# A minibinder against a pyridoxamine 5'-phosphate oxidase family protein

The target was a pyridoxamine 5'-phosphate oxidase family protein from Actinomycetes. Its site combined aromatic side chains on β-strands, a group of basic residues and a partly hydrophobic loop.

Target sequence: MMPRRHQITMTPAEIADFLDREKTLVLGVQRPEAPHLTAMWFVRRGSDLLLWTYARSQKAVSARRHGRASVLVESGTTYETLQGLSADCDVEIVEDPDDVLAIGAAIADRYGSAMLSADSADGRAAELRAAGRRRIGLVLHPTRYRTWDHRKLGATTTTTAT

Starting binder, 85 residues: GELVSAAAFRLLPTEEDRELLLRKAREFKQGFDIDLDDPEDVKHLGNVLFKAMSENSESYAKSKPTEEEKEEIMQSVLKILKAEE

Modelled complex:
Amino acid sequence: MMPRRHQITMTPAEIADFLDREKTLVLGVQRPEAPHLTAMWFVRRGSDLLLWTYARSQKAVSARRHGRASVLVESGTTYETLQGLSADCDVEIVEDPDDVLAIGAAIADRYGSAMLSADSADGRAAELRAAGRRRIGLVLHPTRYRTWDHRKLGATTTTTAT
Amino acid sequence: GELVSAAAFRLLPTEEDRELLLRKAREFKQGFDIDLDDPEDVKHLGNVLFKAMSENSESYAKSKPTEEEKEEIMQSVLKILKAEE
């Protein structure tokens, strides 16, 4: 049975839930010969996606030059459980130290002890500030989504049985 | 390969500890976008790793490694991560 495209696309609420659940985003940025693809931690803020990267990275250089990036978030280990989202994004560069720190804090709220080691709030803030001095923020503004949720393939066939 | 884990195996109590350490190190390197040649990023990695080991493994926590032993473990971790780049 071939799925109809609209039957397996995610709603806006499903997109938000998917992005809040999945831990890794693949970021694609432009290069002359081929795109540069890297897996990264991220956090959703409304429709925006927040990342940070080492200030001298290829990701930072390409984002400054082109102002565009692509993203992919996916999961599933069998055809029937595949879920995914790709998006074309505008990229906003964040360099102000306080704003970079705020992005780092938002990511740290999501990843916790995987990202920070200090026991106290002041210690964790110091860790973030130190890491942030070497980084910039990337705010991705999705302009076009492509989504799929293969778990919906069965919903079309089961609605007539019940 | 096999050379990469020798020092970590000697200083970690169990195979589960070795697996946990390497999993946490790989997760951190990917997600944080770490620069393995930046001493401050390497220091930060070590702080996160050893706290995670103490919090998630009683056998590791009881071993109470010295600062010299932690440094040997970190040298092994860095060799693994750099080989995987």

All structures and binding outcomes described here were computed, and none was measured.

In the starting model, the binder's second helix lay against target Trp41, Trp52 and Met115. The following loop ran past target Thr53, Tyr54 and Lys59, and the third helix reached from target Arg134 and Arg135 to the target loop spanning Ala114 to Asp119. Each variant was made from the best design so far and compared with it.

## The third helix and the target's loop

Asp35→Leu + Lys51→Met was a large step backward from the starting design in predicted binding. Binder Asp35 had hydrogen-bonded to target Tyr54, while Lys51, on the binder's third helix, had bonded to the backbone of target Ser117 and paired with target Asp119. Neither hydrophobic replacement could supply those polar interactions, but the variant could not be placed reliably on the target, and the two effects could not be separated.

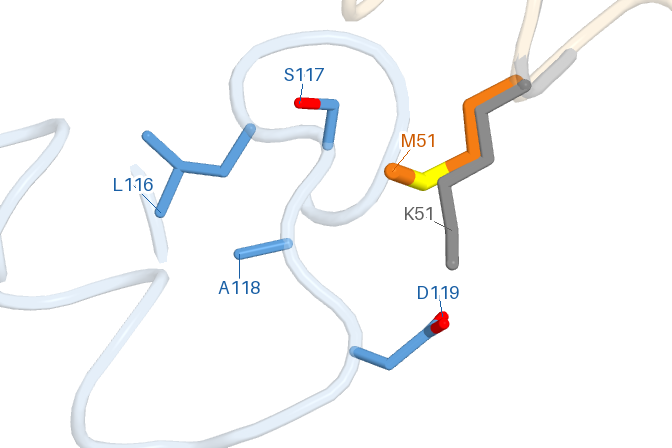
Lys51→Met, laid onto the earlier design's pose, is shown with the old side chain gray, the new one orange, and target Leu116, Ser117, Ala118 and Asp119 blue. These views use one predicted model apiece and draw its polar contacts as dashes; a bond that most other predictions lack is treated as absent in the text.

The modelled grip of the His44→Tyr variant loosened sharply. Binder His44, also on the third helix, had hydrogen-bonded to the backbone of target Met115 and rested against target Leu116 and Glu127. No dependable binding geometry emerged with tyrosine, perhaps because the longer side chain could not make that bond in the same space.

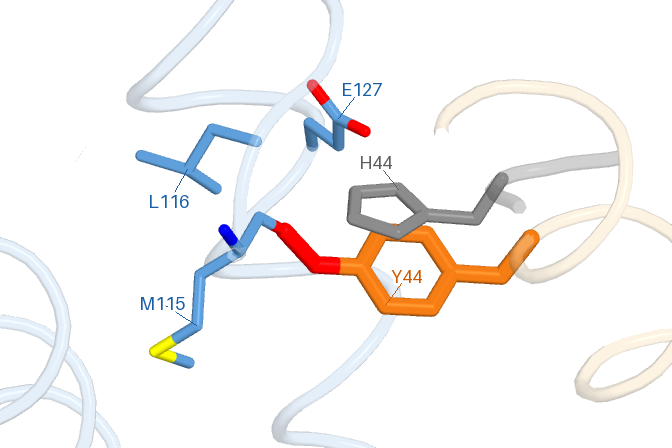
His44→Tyr is shown with target Met115, Leu116 and Glu127.

## The tryptophan pocket and the loop beside it

Phe32→Ser was predicted to make the binder less sticky toward the target. At the end of the binder's second helix, Phe32 had occupied a pocket formed by target Trp41, Trp52, Met115, Ala131 and Arg135. Serine only grazed target Trp41 and Arg135, probably leaving this largely nonpolar space unfilled.

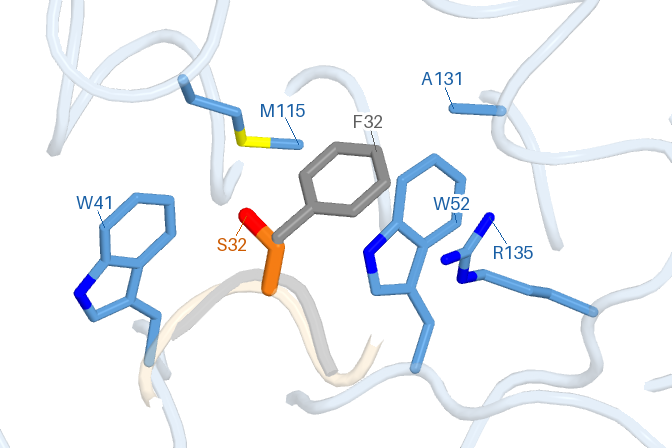
Phe32→Ser is shown among target Trp41, Trp52, Met115, Ala131 and Arg135.

With Asp35→His, computed binding improved, and this became the best design so far. The histidine still lay against target Tyr54 but gave up the hydrogen bond, which binder Asp38 took over. The backbone of binder Phe32 also gained a bond to target Arg135, and binder Phe28 shifted from target Met115 to Ala114. A better-seated loop may have explained the gain, which came even though binder Lys51 lost its polar links to target Ser117 and Asp119.

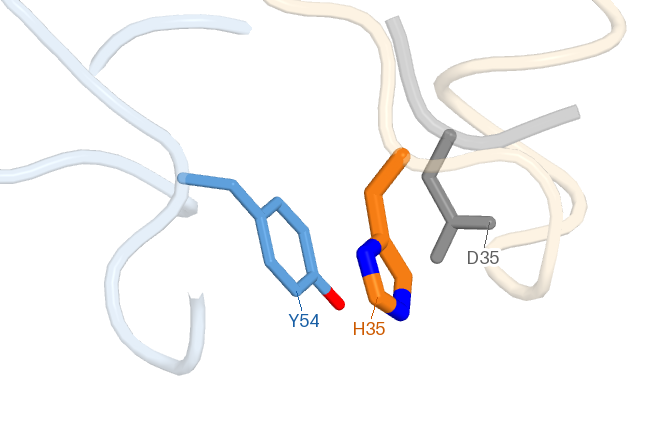
Asp35→His is shown beside target Tyr54.

In the Phe32→Tyr + Val48→Ala variant, predicted recognition of the target was poorer. Binder Tyr32 kept target Trp52, Met115 and the backbone bond to Arg135, but no longer packed against Ala131 or Arg135. On the binder's third helix, Ala48 touched target Met115 where valine had covered Leu116 and Ser117. Either a hydroxyl in a greasy pocket or a smaller side chain on the helix could have been responsible.

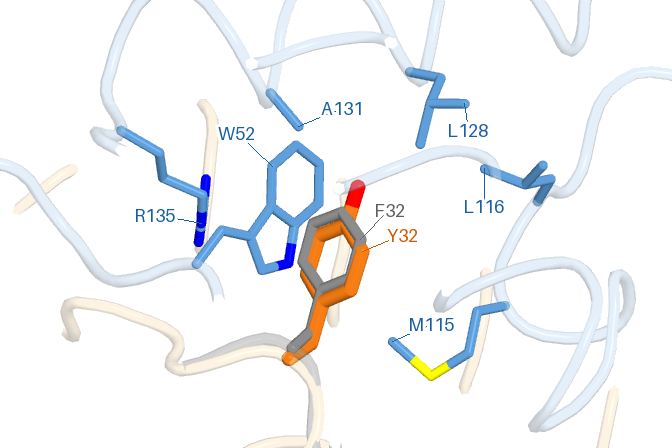
Phe32→Tyr is shown with target Trp52, Met115, Leu116, Leu128, Ala131 and Arg135.

In terms of expected binding, Ile34→Tyr + Asp41→Tyr was a step backward. Ile34, in the binder's loop, had only brushed target Arg135, and its replacement found no lasting partner. Asp41, on the binder's third helix, had formed salt bridges with target Arg134 and Arg135, whereas tyrosine there merely skimmed target Tyr54. Losing those bridges seemed the likelier cause, although the pair of edits could not establish it.

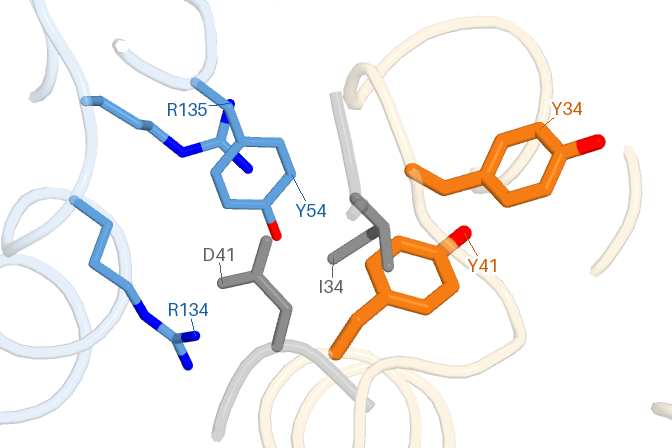
Ile34→Tyr + Asp41→Tyr is shown with target Tyr54, Arg134 and Arg135.

The predicted hold of the Asp33→Glu + Asn47→Phe variant slackened greatly. Binder Asp33 had tied the loop down through hydrogen bonds to target Thr53 and the Tyr54 backbone, a salt bridge to target Lys59, and a bond from its own backbone to target Arg135. Asn47, on the binder's third helix, had scarcely reached target Ser117. An extra methylene might have upset the aspartate's closely spaced network, but the variant had no trustworthy placement, and the phenylalanine could also have contributed.

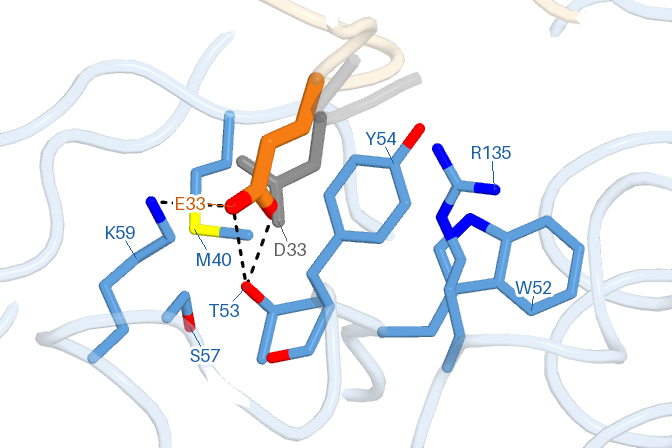
Asp33→Glu is shown with target residues including Thr53, Tyr54, Lys59 and Arg135.

Phe32→Met rendered the binder stickier in the model and was carried forward with Asp35→His. Methionine retained target Trp52, Met115 and the backbone bond to Arg135, and it traded packing against target Ala131 and Arg135 for target Trp41. Binder Lys51 recovered its polar links, and binder Phe28 returned to target Met115. A flexible hydrophobic chain plausibly fitted between the tryptophans more comfortably than a rigid ring.

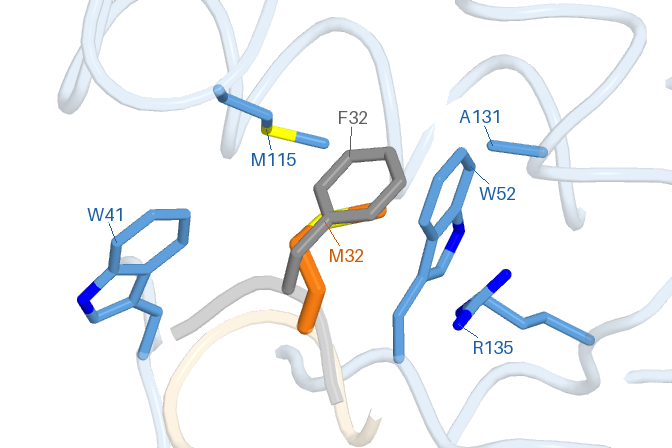
Phe32→Met is shown among target Trp41, Trp52, Met115, Ala131 and Arg135.

## The rim of the pocket

With Phe28→Met + Ser63→Ala, predicted binding improved, and both edits joined the best design so far. On the binder's second helix, Phe28 had contacted target Trp41 and Met115, and methionine kept only the tryptophan. Binder position 63, on the fourth helix, made no persistent target contact before or after, and binder His44 lost its interactions with target Glu127. The contacts did not explain the gain, and neither edit could be credited alone.

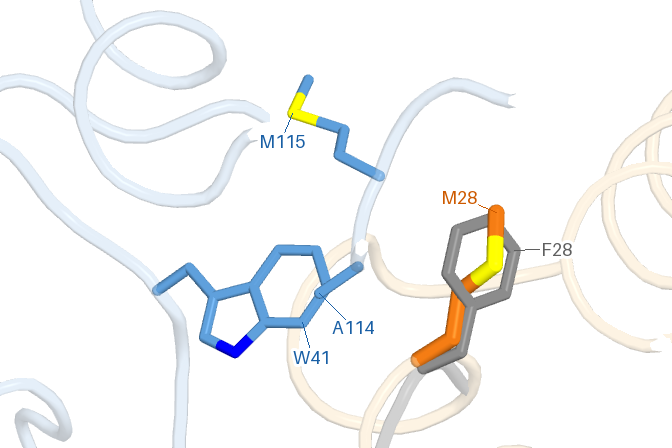
Phe28→Met is shown with target Trp41, Ala114 and Met115.

In the Glu27→Ala variant, computed recognition was essentially unchanged, and the edit was not kept. Both side chains at this position on the binder's second helix only glanced off target Trp41, suggesting that the charge contributed little.

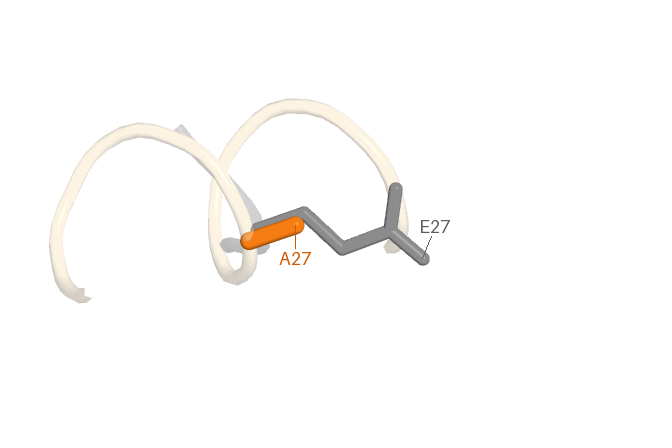
Glu27→Ala is shown with no target residue near enough to be drawn.

## The arginine pair and its surroundings

Asp41→Lys was a setback in predicted binding. The lysine packed against target Tyr54, Ala131 and Arg135 and bonded to the backbones of target Ala130 and Arg133. However, it put a positive charge beside target Arg134 and Arg135, where aspartate had made salt bridges, and this reversal probably outweighed the new contacts. Binder Asp33 also gained a salt bridge to target Arg135 while losing its bond to the target Tyr54 backbone.

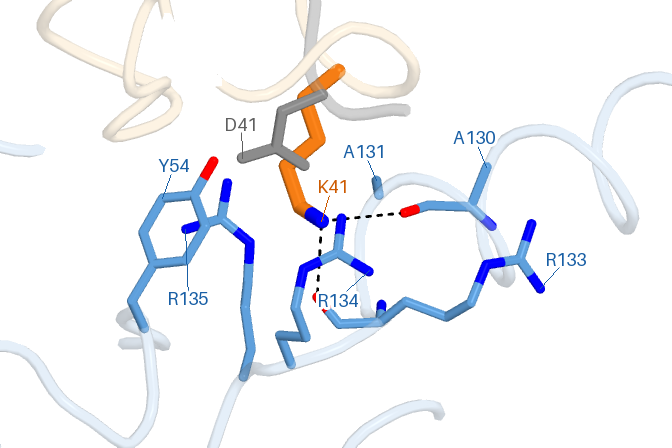
Asp41→Lys is shown with target Tyr54, Ala130, Ala131, Arg133, Arg134 and Arg135.

The modelled grip of the Glu40→Asp variant neither tightened nor loosened appreciably, so glutamate stayed. Either acid, near the start of the binder's third helix, leaned on target Arg134, a contact that apparently tolerated the shorter reach.

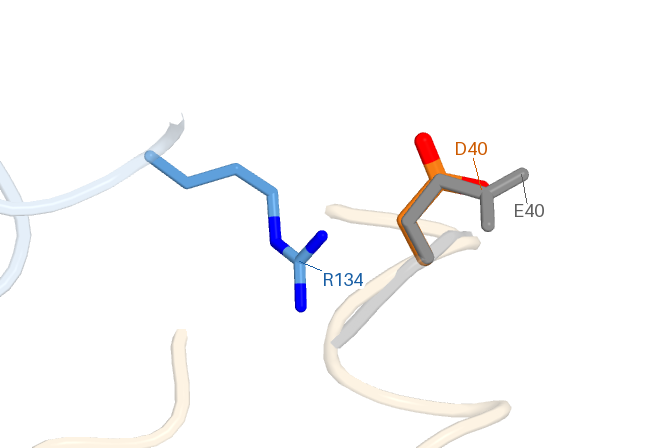
Glu40→Asp is shown beside target Arg134.

## Across the aromatic surface

Met32→Ala left the binder less sticky by prediction. Alanine preserved the contact with target Trp41 and the backbone bond to target Arg135, but fell short of target Trp52 and Met115. Binder His44 regained target Leu116 and Glu127 without making up the difference. As with serine, the likely problem was an underfilled pocket, here without the complication of a polar group.

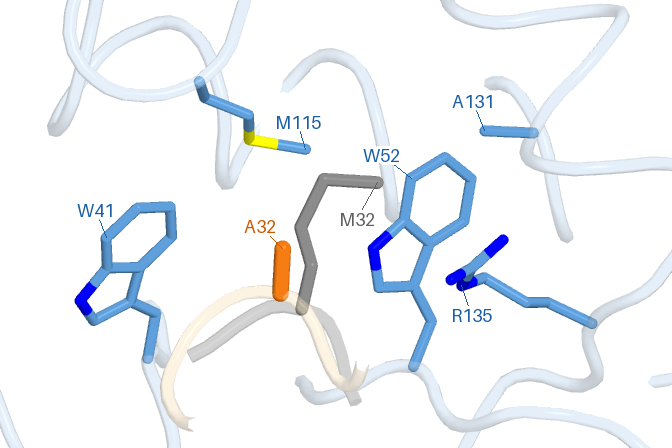
Met32→Ala is shown among target Trp41, Trp52, Met115, Ala131 and Arg135.

With Met28→Asp + Asn47→Tyr, computed binding suffered badly. Binder Met28 had rested on target Trp41, while binder Asn47 had hardly met target Ser117. The variant yielded no reliable complex to inspect. A carboxylate against a tryptophan face could have been costly, but so could a ring at binder position 47, a feature shared with Asp33→Glu + Asn47→Phe.

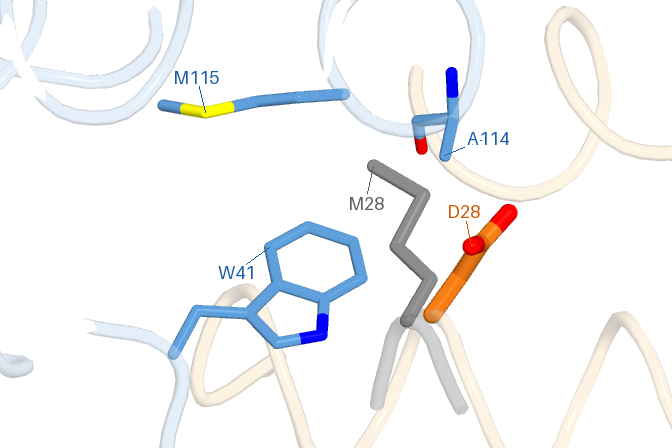
Met28→Asp is shown with target Trp41, Ala114 and Met115.

In the Asp41→Trp variant, predicted recognition was far poorer. The new indole hydrogen-bonded to target Tyr54 and touched target Ala131, but the salt bridges to target Arg134 and Arg135 were gone. Binder Asp33 also lost its packing against target Thr53 and Lys59 and its bond to the Tyr54 backbone, and a new bridge from binder Glu40 to target Arg133 did not compensate. Bulk that disturbed the binder's loop may have compounded the loss of charge.

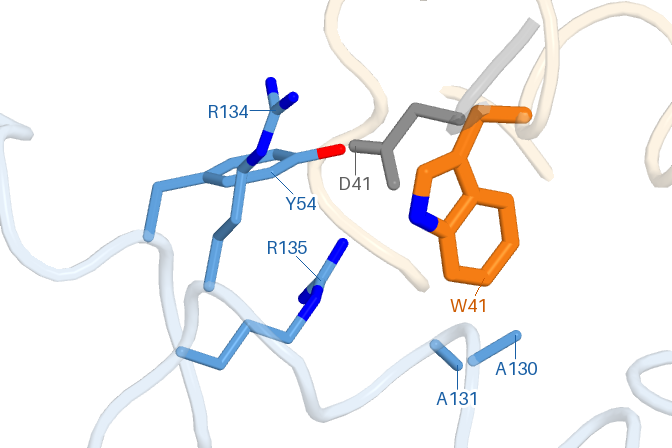
Asp41→Trp is shown with target Tyr54, Ala130, Ala131, Arg134 and Arg135.

For expected binding, Glu27→Pro + His35→Tyr was a long step back from the best design so far. Binder Glu27 had been peripheral to target Trp41, and binder His35 had lain against target Tyr54. Since alanine had been tolerated at binder position 27, proline may have distorted the second helix, or the larger tyrosine may have crowded target Tyr54. The variant's position on the target was too uncertain to tell.

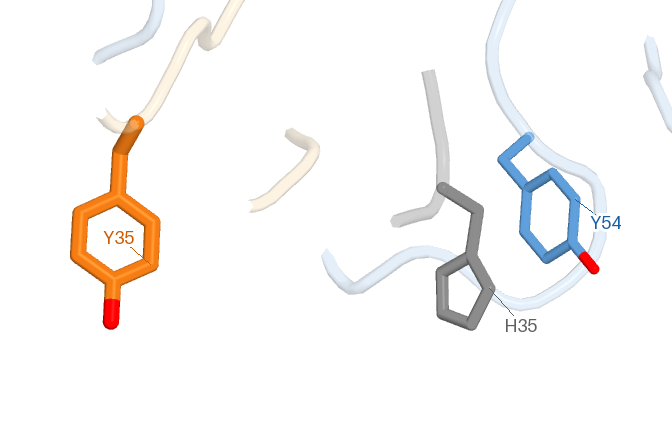
His35→Tyr, laid onto the earlier design's pose, is shown beside target Tyr54.

## The whole interface

The best design overall carried Phe28→Met + Phe32→Met + Asp35→His + Ser63→Ala. It was predicted to bind far better than the starting design, with a confidently modelled interface.

Final sequence: GELVSAAAFRLLPTEEDRELLLRKAREMKQGMDIHLDDPEDVKHLGNVLFKAMSENSESYAKAKPTEEEKEEIMQSVLKILKAEE

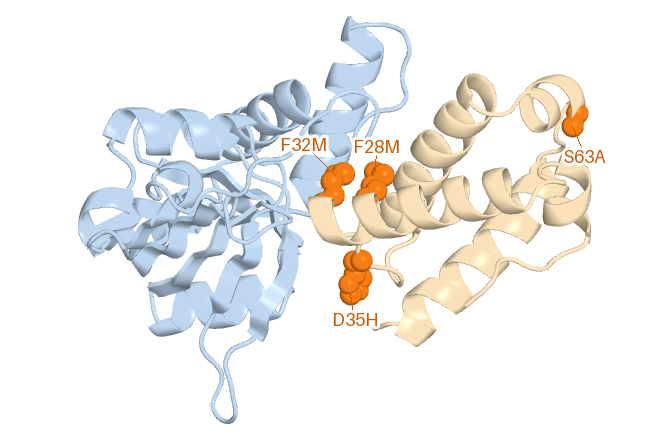
The final complex is shown with the target pale blue, the binder pale orange, and the side chains that differ from the start as orange spheres.

The predictions favored a sizeable hydrophobic side chain at binder position 32, with methionine ahead of phenylalanine, against target Trp41, Trp52 and Met115. They also favored an acid at binder position 41, facing target Arg134 and Arg135, and histidine over aspartate at binder position 35, against target Tyr54. Support for binder Asp33 in its polar network, Met28 on target Trp41, and Val48 and Lys51 along the target's loop came only from paired edits. Binder Gln30 on target Ala39, and the backbone bond from binder Gly31 to target Trp41, remained in place but were never tested.

Binder position 27 tolerated alanine, and position 40 a shorter acid. The predictions argued against small residues at binder position 32, positive or bulky aromatic residues at 41, tyrosine in place of histidine at 44 and, less certainly, aromatics at 47 or proline in the second helix.